The target is a flavodoxin-like fold domain-containing protein.

Target sequence: MEISVILAHPYPESFNHAIYQTVLETLKKNGHQIQAHNLYEEGFNPLLEGSELATGETSDLLVLQHRQEIKKAQGIVIIHPNWWGQPPAILKGWTDRVLRSGVAYQFAEGDDGSGVPEGLLVADTALVFNTSNTPEERELQVFGDPLERIWRDCVFDFCGIKNYYRKMFRVVASSTFDERRQWLEEVEGTISCYFPEDG

Starting minibinder sequence: HHMTPAERRFARMQAKVEKIHAKMSKKHDKLEKKKMAVEDEAAREGGMSPKLAKKHAKIERQMKKAAAKSGAKAEKVLDQLLEEDK

Computed backbone of the complex, before any changes:
């Protein structure tokens, strides 16, 4: 299968990068074709252009490449830290510039005002791996886990993706080496569950 | 800095897409000014007559066509880049 993998973390030695490498290695071992993007390393420009808003077009070749790849992707994997209950700005910008009308969704001509679009993504499955330094109790009781709503409802369901799974690993800052090793084994198992060798 | 062949190829294709987009942007700006002129005429006449409404809609279709043509050209540049990198 063709799988798009998007990483948003600025530090190469981070646990997010370890998750990213485990995802890439497992997908490769299972015989998948990978379109991998480390947004910080690529210098992805997150700023939607005014002309891009008006016309749908952009002068940014890297954005155009991301759009073409995501349209063809049969699976999607997103890896990022929990910053302010949200993705990093660069990944939000990726959503803004890549998941455009005509690429990831469209409204029917003569929409009756329901606001329910047709999803255009052909990916069957989307996976999200998050890291957090916020304890689970505080995150769920004080913040309400807005990343779940953002990825499941606002992005993937809106774009027509039927199978969604998200795992947040916490608390990374206080984690032991053995905990992180077990978490990476969980990542490998999750990838093999959704993207098995024969499929 | 010495660019690799792949980096040089990407830079050439980026420049091509910039030229394509610049031509589209210039045409869009001209069409936007024409659309505003129709709207100004409608305001002076006290409303959008059927004739002005038809002219307004034609301009909007031309704007959409210019964007679509630009996108198709940019897509061909991207396809060429990806083919050459395989």
């Amino acid at each position: 299968m063709e799988i798009s993998v998007i990483l948003a973390h600025p530090y190469p030695e981070s646990f997010n990068h370890a998750i990213y490498q485990t995802v890439l290695e497992t997908l490769k071992k299972n015989g998948h074709q990978i379109q991998a993007h480390n947004l910080y390393e690529e210098g992805f420009n997150p700023l939607l252009e005014g002309s891009e808003l008006a016309t749908g077009e952009t002068s940014d070749l890297l954005v155009l490449q991301h759009r073409q790849e995501i349209k063809k992707a049969q699976g999607i994997v997103i890896i990022h830290p929990n910053w302010w209950g949200q993705p990093p700005a660069i990944l939000k910008g990726w959503t803004d510039r890549v998941l455009r009308s005509g690429v990831a969704y469209q409204f029917a001509e003569g929409d009756d005002g329901s606001g329910v679009p047709e999803g255009l993504l052909v990916a069957d499955t989307a996976l999200v791996f998050n890291t957090s330094n916020t304890p689970e109790e505080r995150e769920l009781q004080v913040f309400g886990d807005p990343l779940e709503r953002i990825w499941r409802d606002c992005v993937f369901d809106f774009c027509g993706i039927k199978n969604y799974y998200r795992k947040m690993f916490r608390v990374v800052a206080s984690s032991t080496f053995d905990e992180r090793r077990q978490w990476l084994e969980e990542v490998e198992g999750t990838i093999s569950c959704y993207f098995p060798e024969d499929g | 800095h010495h660019m690799t062949p792949a980096e040089r190829r990407f830079a050439r294709m980026q420049a091509k897409v910039e030229k394509i987009h610049a031509k589209m942007s210039k045409k869009h700006d001209k069409l936007e000014k024409k659309k505003m002129a129709v709207e100004d005429e409608a305001a002076r006449e006290g409303g959008m007559s059927p004739k002005l409404a038809k002219k307004h809609a034609k301009i909007e279709r031309q704007m959409k066509k210019a964007a679509a043509k630009s996108g198709a050209k940019a897509e061909k540049v991207l396809d060429q880049l990806l083919e050459e990198d395989k």

All structures and effects on binding here are computed predictions, not measurements.

## Round 1: Leu81

With tyrosine in place of the binder's Leu81, predicted affinity stands below that of the starting design. The leucine, on helix 2, rests against target Leu61, while the variant cannot be placed on the target with confidence. A bulky ring may fit there less well than a compact aliphatic side chain, and the leucine stays.

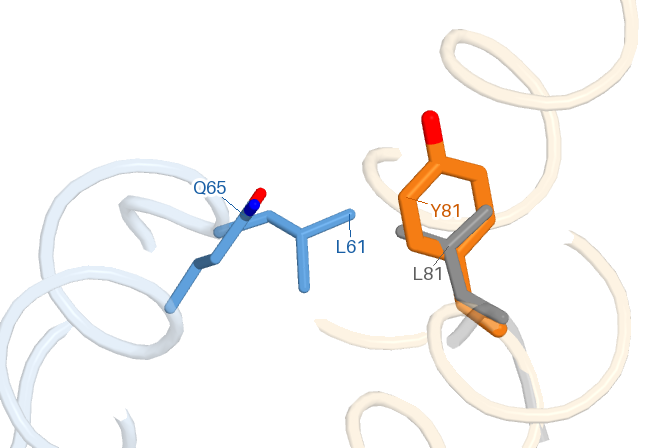
Tyrosine (orange) in place of binder Leu81 (gray), overlaid on the earlier pose, with target Leu61 and Gln65 in blue. Here and below, any dashes link polar atoms that lie close in one sampled model; the text follows the consensus of the predictions, so the two can differ.

## Round 2: Gln14

For valine in place of Gln14 on the binder's helix 1, the predicted binding outlook is negative. The glutamine hydrogen-bonds to the backbone of target Ser59 and Leu61 and also leans on Leu61. Valine's side chain cannot make those bonds, which may be why no reliable pose emerges. The swap is dropped.

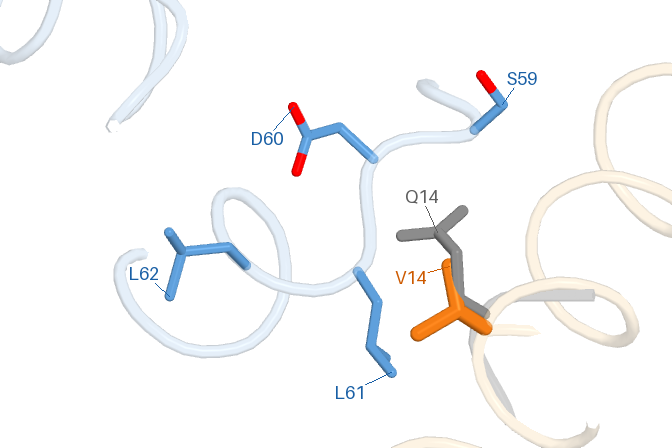
Valine in place of binder Gln14, overlaid on the earlier pose, with target Ser59 through Leu62.

## Round 3: Glu18 and Met24

Lysine in place of Glu18 plus leucine in place of Met24, both on binder helix 1, seems to help predicted binding. The methionine touches target Thr55, whereas the leucine meets both Thr55 and Glu57. Position 18 only grazes target Ser59 with either charge. Elsewhere, binder Val17, His21 and His28 pick up target Leu61, Ser51 and Ala54, respectively.

The branched leucine may seat the helix more snugly, but the swaps arrive together, so neither gets sole credit. Both carry forward.

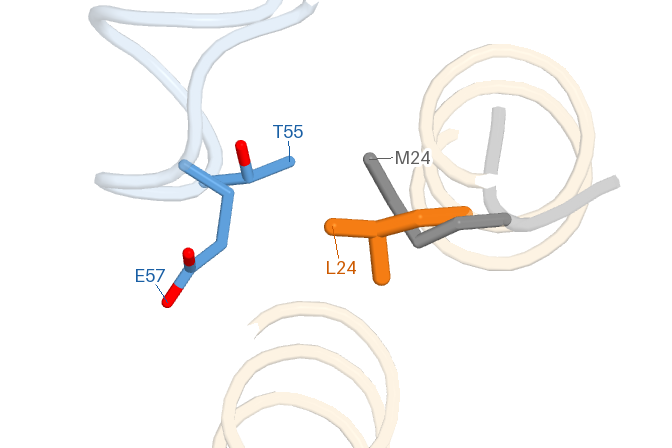
Leucine in place of binder Met24, with target Thr55 and Glu57.

## Round 4: Leu81

The model says tyrosine in place of binder Leu81, now on the updated design, greatly weakens the interface. Here the leucine only brushes target Leu61, yet the variant again has no dependable pose. A light contact evidently does not guarantee that a position is free to change. Leucine is kept.

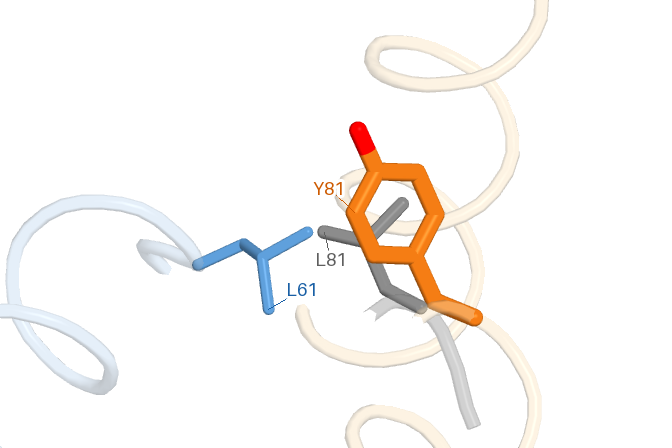
Tyrosine in place of binder Leu81, overlaid on the earlier pose, with target Leu61.

## Round 5: Phe10

With asparagine in place of Phe10 on binder helix 1, predicted affinity falls far below that of the best design so far. The phenyl ring lies against target Leu61 and Leu62, and the variant's placement is uncertain. A small polar amide is probably a poor cover for two hydrophobic side chains. Phe10 stays.

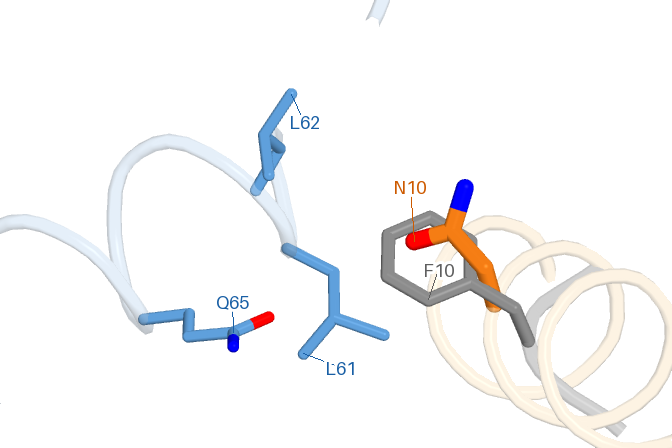
Asparagine in place of binder Phe10, overlaid on the earlier pose, with target Leu61, Leu62 and Gln65.

## Round 6: Phe10 and Lys18

For isoleucine in place of binder Phe10 and glutamate in place of Lys18, the computed binding outlook is roughly neutral. Isoleucine loses target Leu62 and only skims Leu61, while position 18 remains at the fringe of target Ser59. Binder Gln14 stops packing against target Leu61, and binder Glu75 gains a contact with target Leu64.

Position 10 may tolerate another hydrophobic residue better than a polar one, though the two swaps could also offset each other. Neither is adopted.

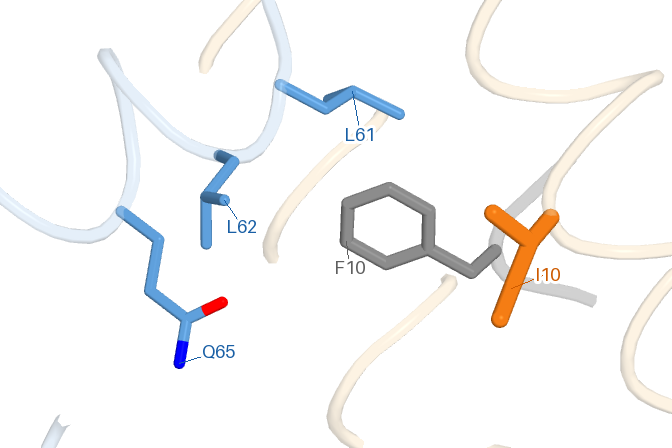
Isoleucine in place of binder Phe10, with target Leu61, Leu62 and Gln65.

## Round 7: Gln14

Tryptophan in place of binder Gln14 seems to hurt predicted binding badly. No trustworthy pose comes out, so the explanation is an inference: a large, rigid indole is unlikely to reproduce the slim amide's hydrogen bonds to the backbone of target Ser59 and Leu61. Glutamine stays.

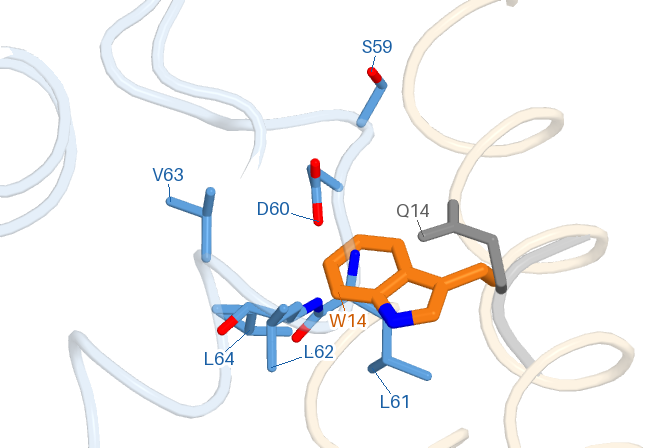
Tryptophan in place of binder Gln14, overlaid on the earlier pose, with target Ser59 through Leu64.

## Round 8: Phe10 and His21

Lysine in place of binder Phe10, with phenylalanine in place of His21, sharply weakens the modelled interface. Beforehand, Phe10 covers target Leu61 and Leu62, while His21 hydrogen-bonds to target Ser51 and lies along the loop of Glu57, Thr58 and Ser59. The variant finds no convincing position. A charge beside the leucines, a lost hydrogen bond or both could be responsible, and the pair is discarded.

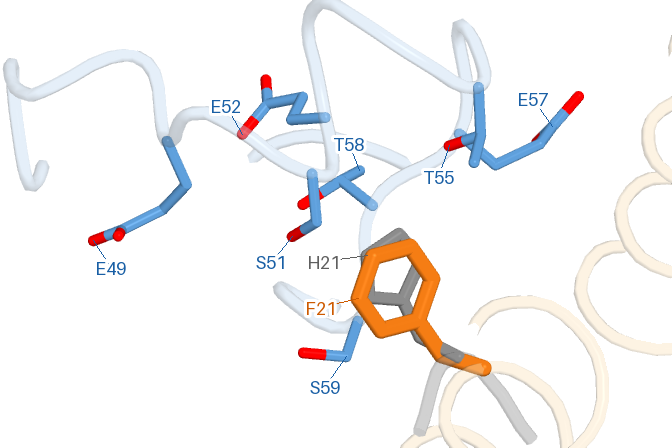
Phenylalanine in place of binder His21, with target residues including Ser51, Glu57, Thr58 and Ser59.

## Round 9: Leu81

With phenylalanine in place of binder Leu81, expected affinity stands far below that of the best design so far. Leucine's slight contact with target Leu61 gives way to an uncertain pose. Phenylalanine lacks tyrosine's hydroxyl, so the ring's bulk or shape looks like the shared problem. Leucine remains.

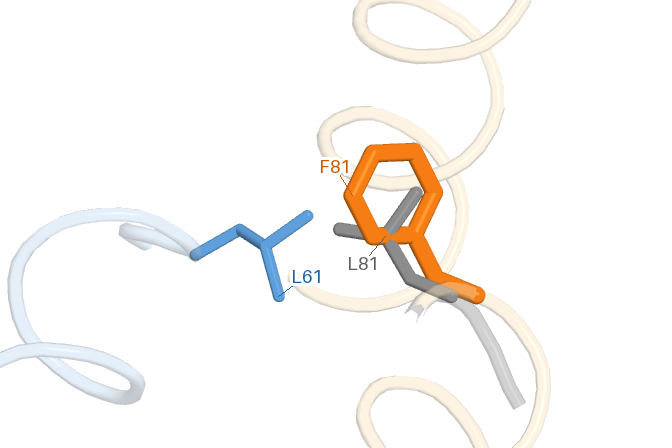
Phenylalanine in place of binder Leu81, overlaid on the earlier pose, with target Leu61.

## Round 10: Met13

For alanine in place of Met13 on binder helix 1, the predicted binding outlook is positive. Both residues hardly reach target Leu61, and binder Val17 loses its contact with that leucine, so the contacts don't explain the gain. Alanine favors helices and might steady the stretch carrying binder Phe10 and Gln14. This becomes the best design so far.

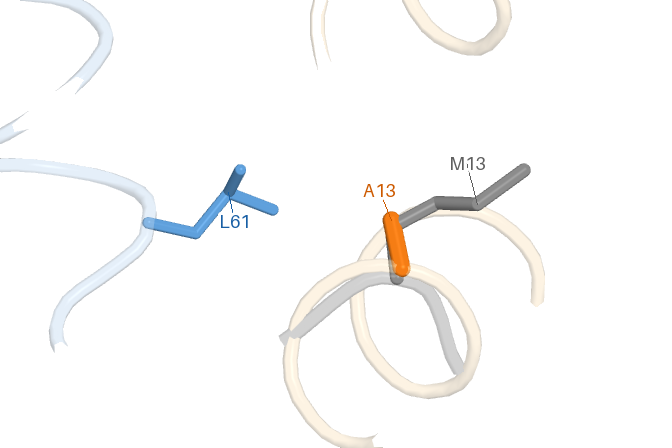
Alanine in place of binder Met13, with target Leu61.

## Round 11: Gln14

Tyrosine in place of binder Gln14 appears to cost a great deal of predicted binding, and the variant has no reliable placement. Tyrosine can form hydrogen bonds, but its hydroxyl sits at the end of a stiff ring, probably out of position for the Ser59 and Leu61 backbone that glutamine engages on the target. The swap is dropped.

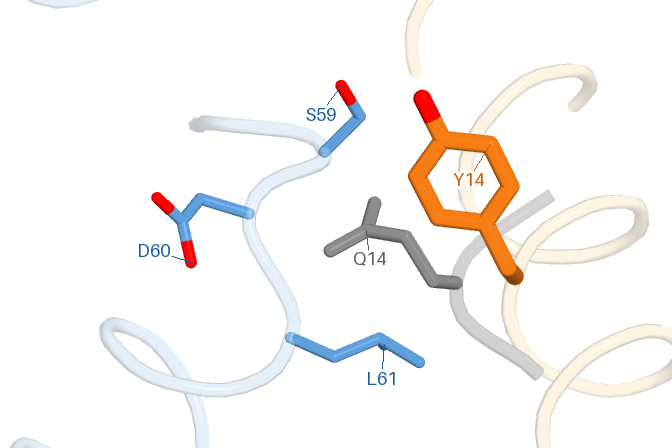
Tyrosine in place of binder Gln14, with target Ser59, Asp60 and Leu61.

## Round 12: Ala74 and Leu81

The model says methionine in place of Ala74 and glutamate in place of Leu81, both on binder helix 2, severely weaken the interface. The original residues make only glancing contact with target Leu64 and Leu61, respectively, and the new pose is unresolved. Methionine may crowd the site, or glutamate may put a charge against hydrophobic surface. Neither is kept.

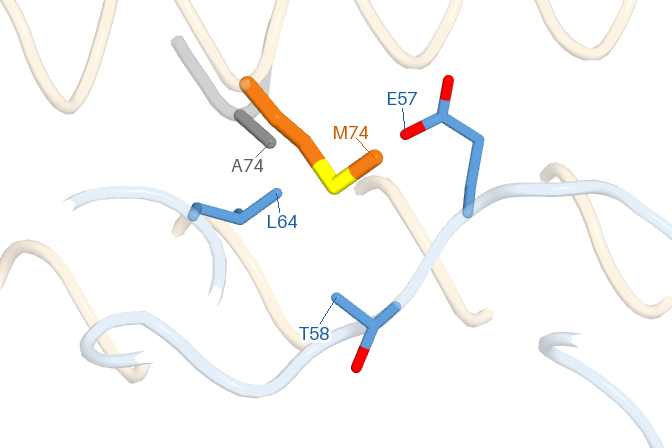
Methionine in place of binder Ala74, with target Glu57, Thr58 and Leu64.

## Round 13: Ser25

With valine in place of Ser25 on binder helix 1, predicted affinity rises above that of the best design so far. Serine and valine both just graze target Ser51, so the contacts offer no explanation. A small nonpolar side chain may simply suit this edge of the interface. Valine carries forward.

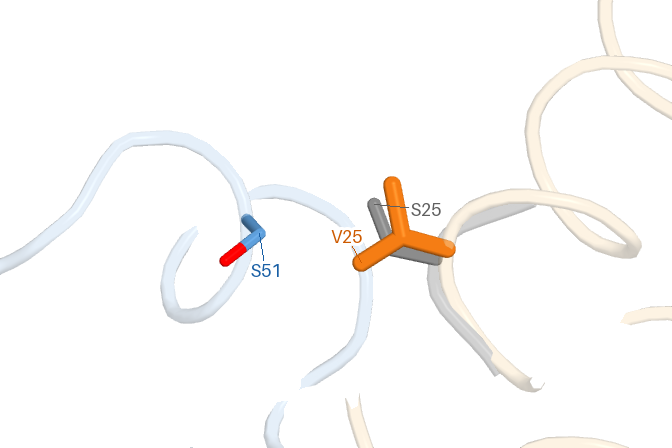
Valine in place of binder Ser25, with target Ser51.

## Round 14: Gln14 and Leu24

For asparagine in place of binder Gln14 and threonine in place of Leu24, the computed binding outlook is strongly negative. Asparagine, one carbon shorter, keeps the packing and backbone hydrogen bond at target Leu61 but loses the bond to Ser59. Threonine loses target Glu57 and scarcely meets Thr55. Binder Lys18 settles against target Ser59, apparently without making up the difference.

Both new side chains look too short, although their effects cannot be separated. Both are dropped.

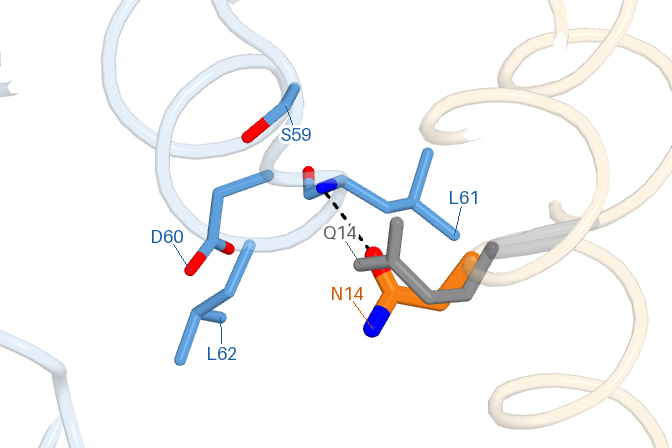
Asparagine in place of binder Gln14, with target Ser59 through Leu62.

## Round 15: Glu75 and Leu78

Arginine in place of Glu75 with tyrosine in place of Leu78, on binder helix 2, seems to hurt predicted binding heavily. Glu75 is marginal to target Leu64, but Leu78 nestles among target Leu61, Leu64, Gln65 and Gln68. The variant cannot be positioned reliably. Tyrosine plausibly overfills that spot, though arginine may contribute, and neither is retained.

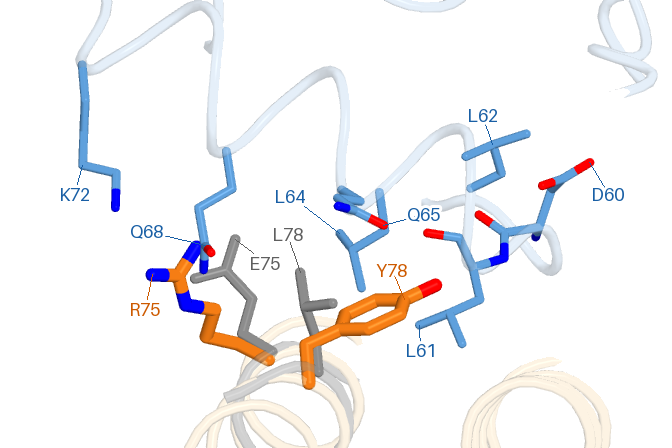
Tyrosine in place of binder Leu78 and arginine in place of Glu75, overlaid on the earlier pose, with target residues including Leu61, Leu64, Gln65 and Gln68.

## Round 16: His21

Phenylalanine in place of binder His21, this time alone, weakens the modelled interface. The new ring keeps histidine's packing against target Ser51, Glu57, Thr58 and Ser59 and adds Glu52, but the hydrogen bond to Ser51 disappears. On this polar surface, that bond seems to be worth more than extra contact. Histidine stays.

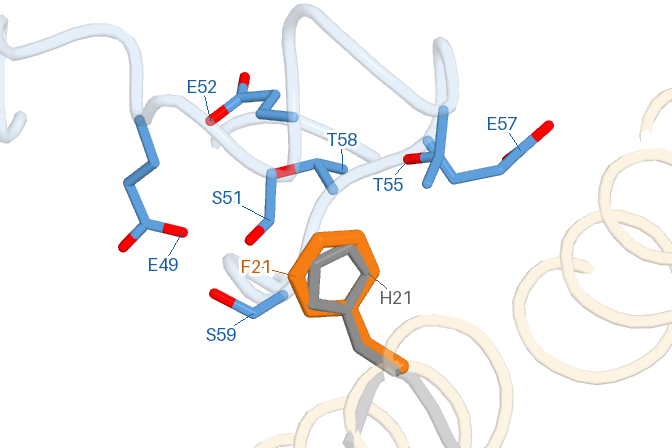
Phenylalanine in place of binder His21, with target residues including Ser51, Glu52 and Glu57 through Ser59.

## What the predictions favor

The best design overall comes from round 13. It carries Ala13, Lys18, Leu24 and Val25, has a confidently modelled interface, and is predicted to bind far better than the start.

Final sequence: HHMTPAERRFARAQAKVKKIHAKLVKKHDKLEKKKMAVEDEAAREGGMSPKLAKKHAKIERQMKKAAAKSGAKAEKVLDQLLEEDK

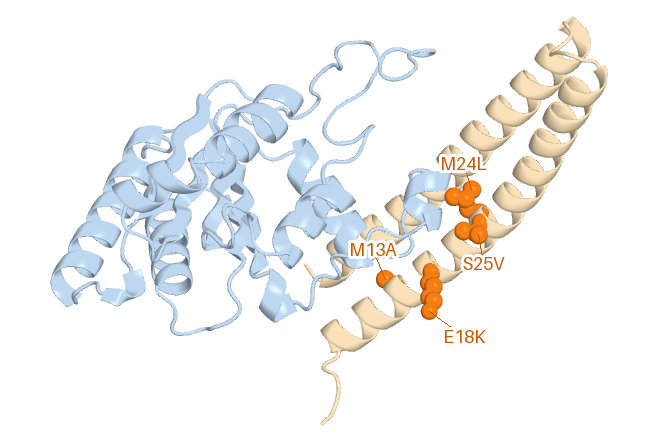
The whole final complex, with the target pale blue, the binder pale orange and side chains that differ from the start as orange spheres.

Over the target's Leu61, Leu62 and Leu64, the predictions favor well-fitted hydrophobic side chains. Binder Phe10 and Leu78 supply these, with Asp79 hydrogen-bonding to target Gln68 alongside. Isoleucine at binder position 10 appears tolerable, at least together with Glu18.

Along the target's more polar stretch, they favor hydrogen-bonding groups with enough reach: binder Gln14 for the backbone of target Ser59 and Leu61, and binder His21 for target Ser51. Around them, binder Val17 rests on target Ser59, Leu24 on target Thr55 and Glu57, and His28 on target Ala54 and Thr55. At the binder's margins, Ala13 and Val25 are preferred without any clear gain in contact.

The binder changes to avoid are aromatics at 81, valine or large rings at 14, asparagine at 10 and phenylalanine at 21. Charges at 10 or 81, tyrosine at 78 and shorter polar residues at 14 and 24 also look unfavorable, though that evidence comes only from paired swaps.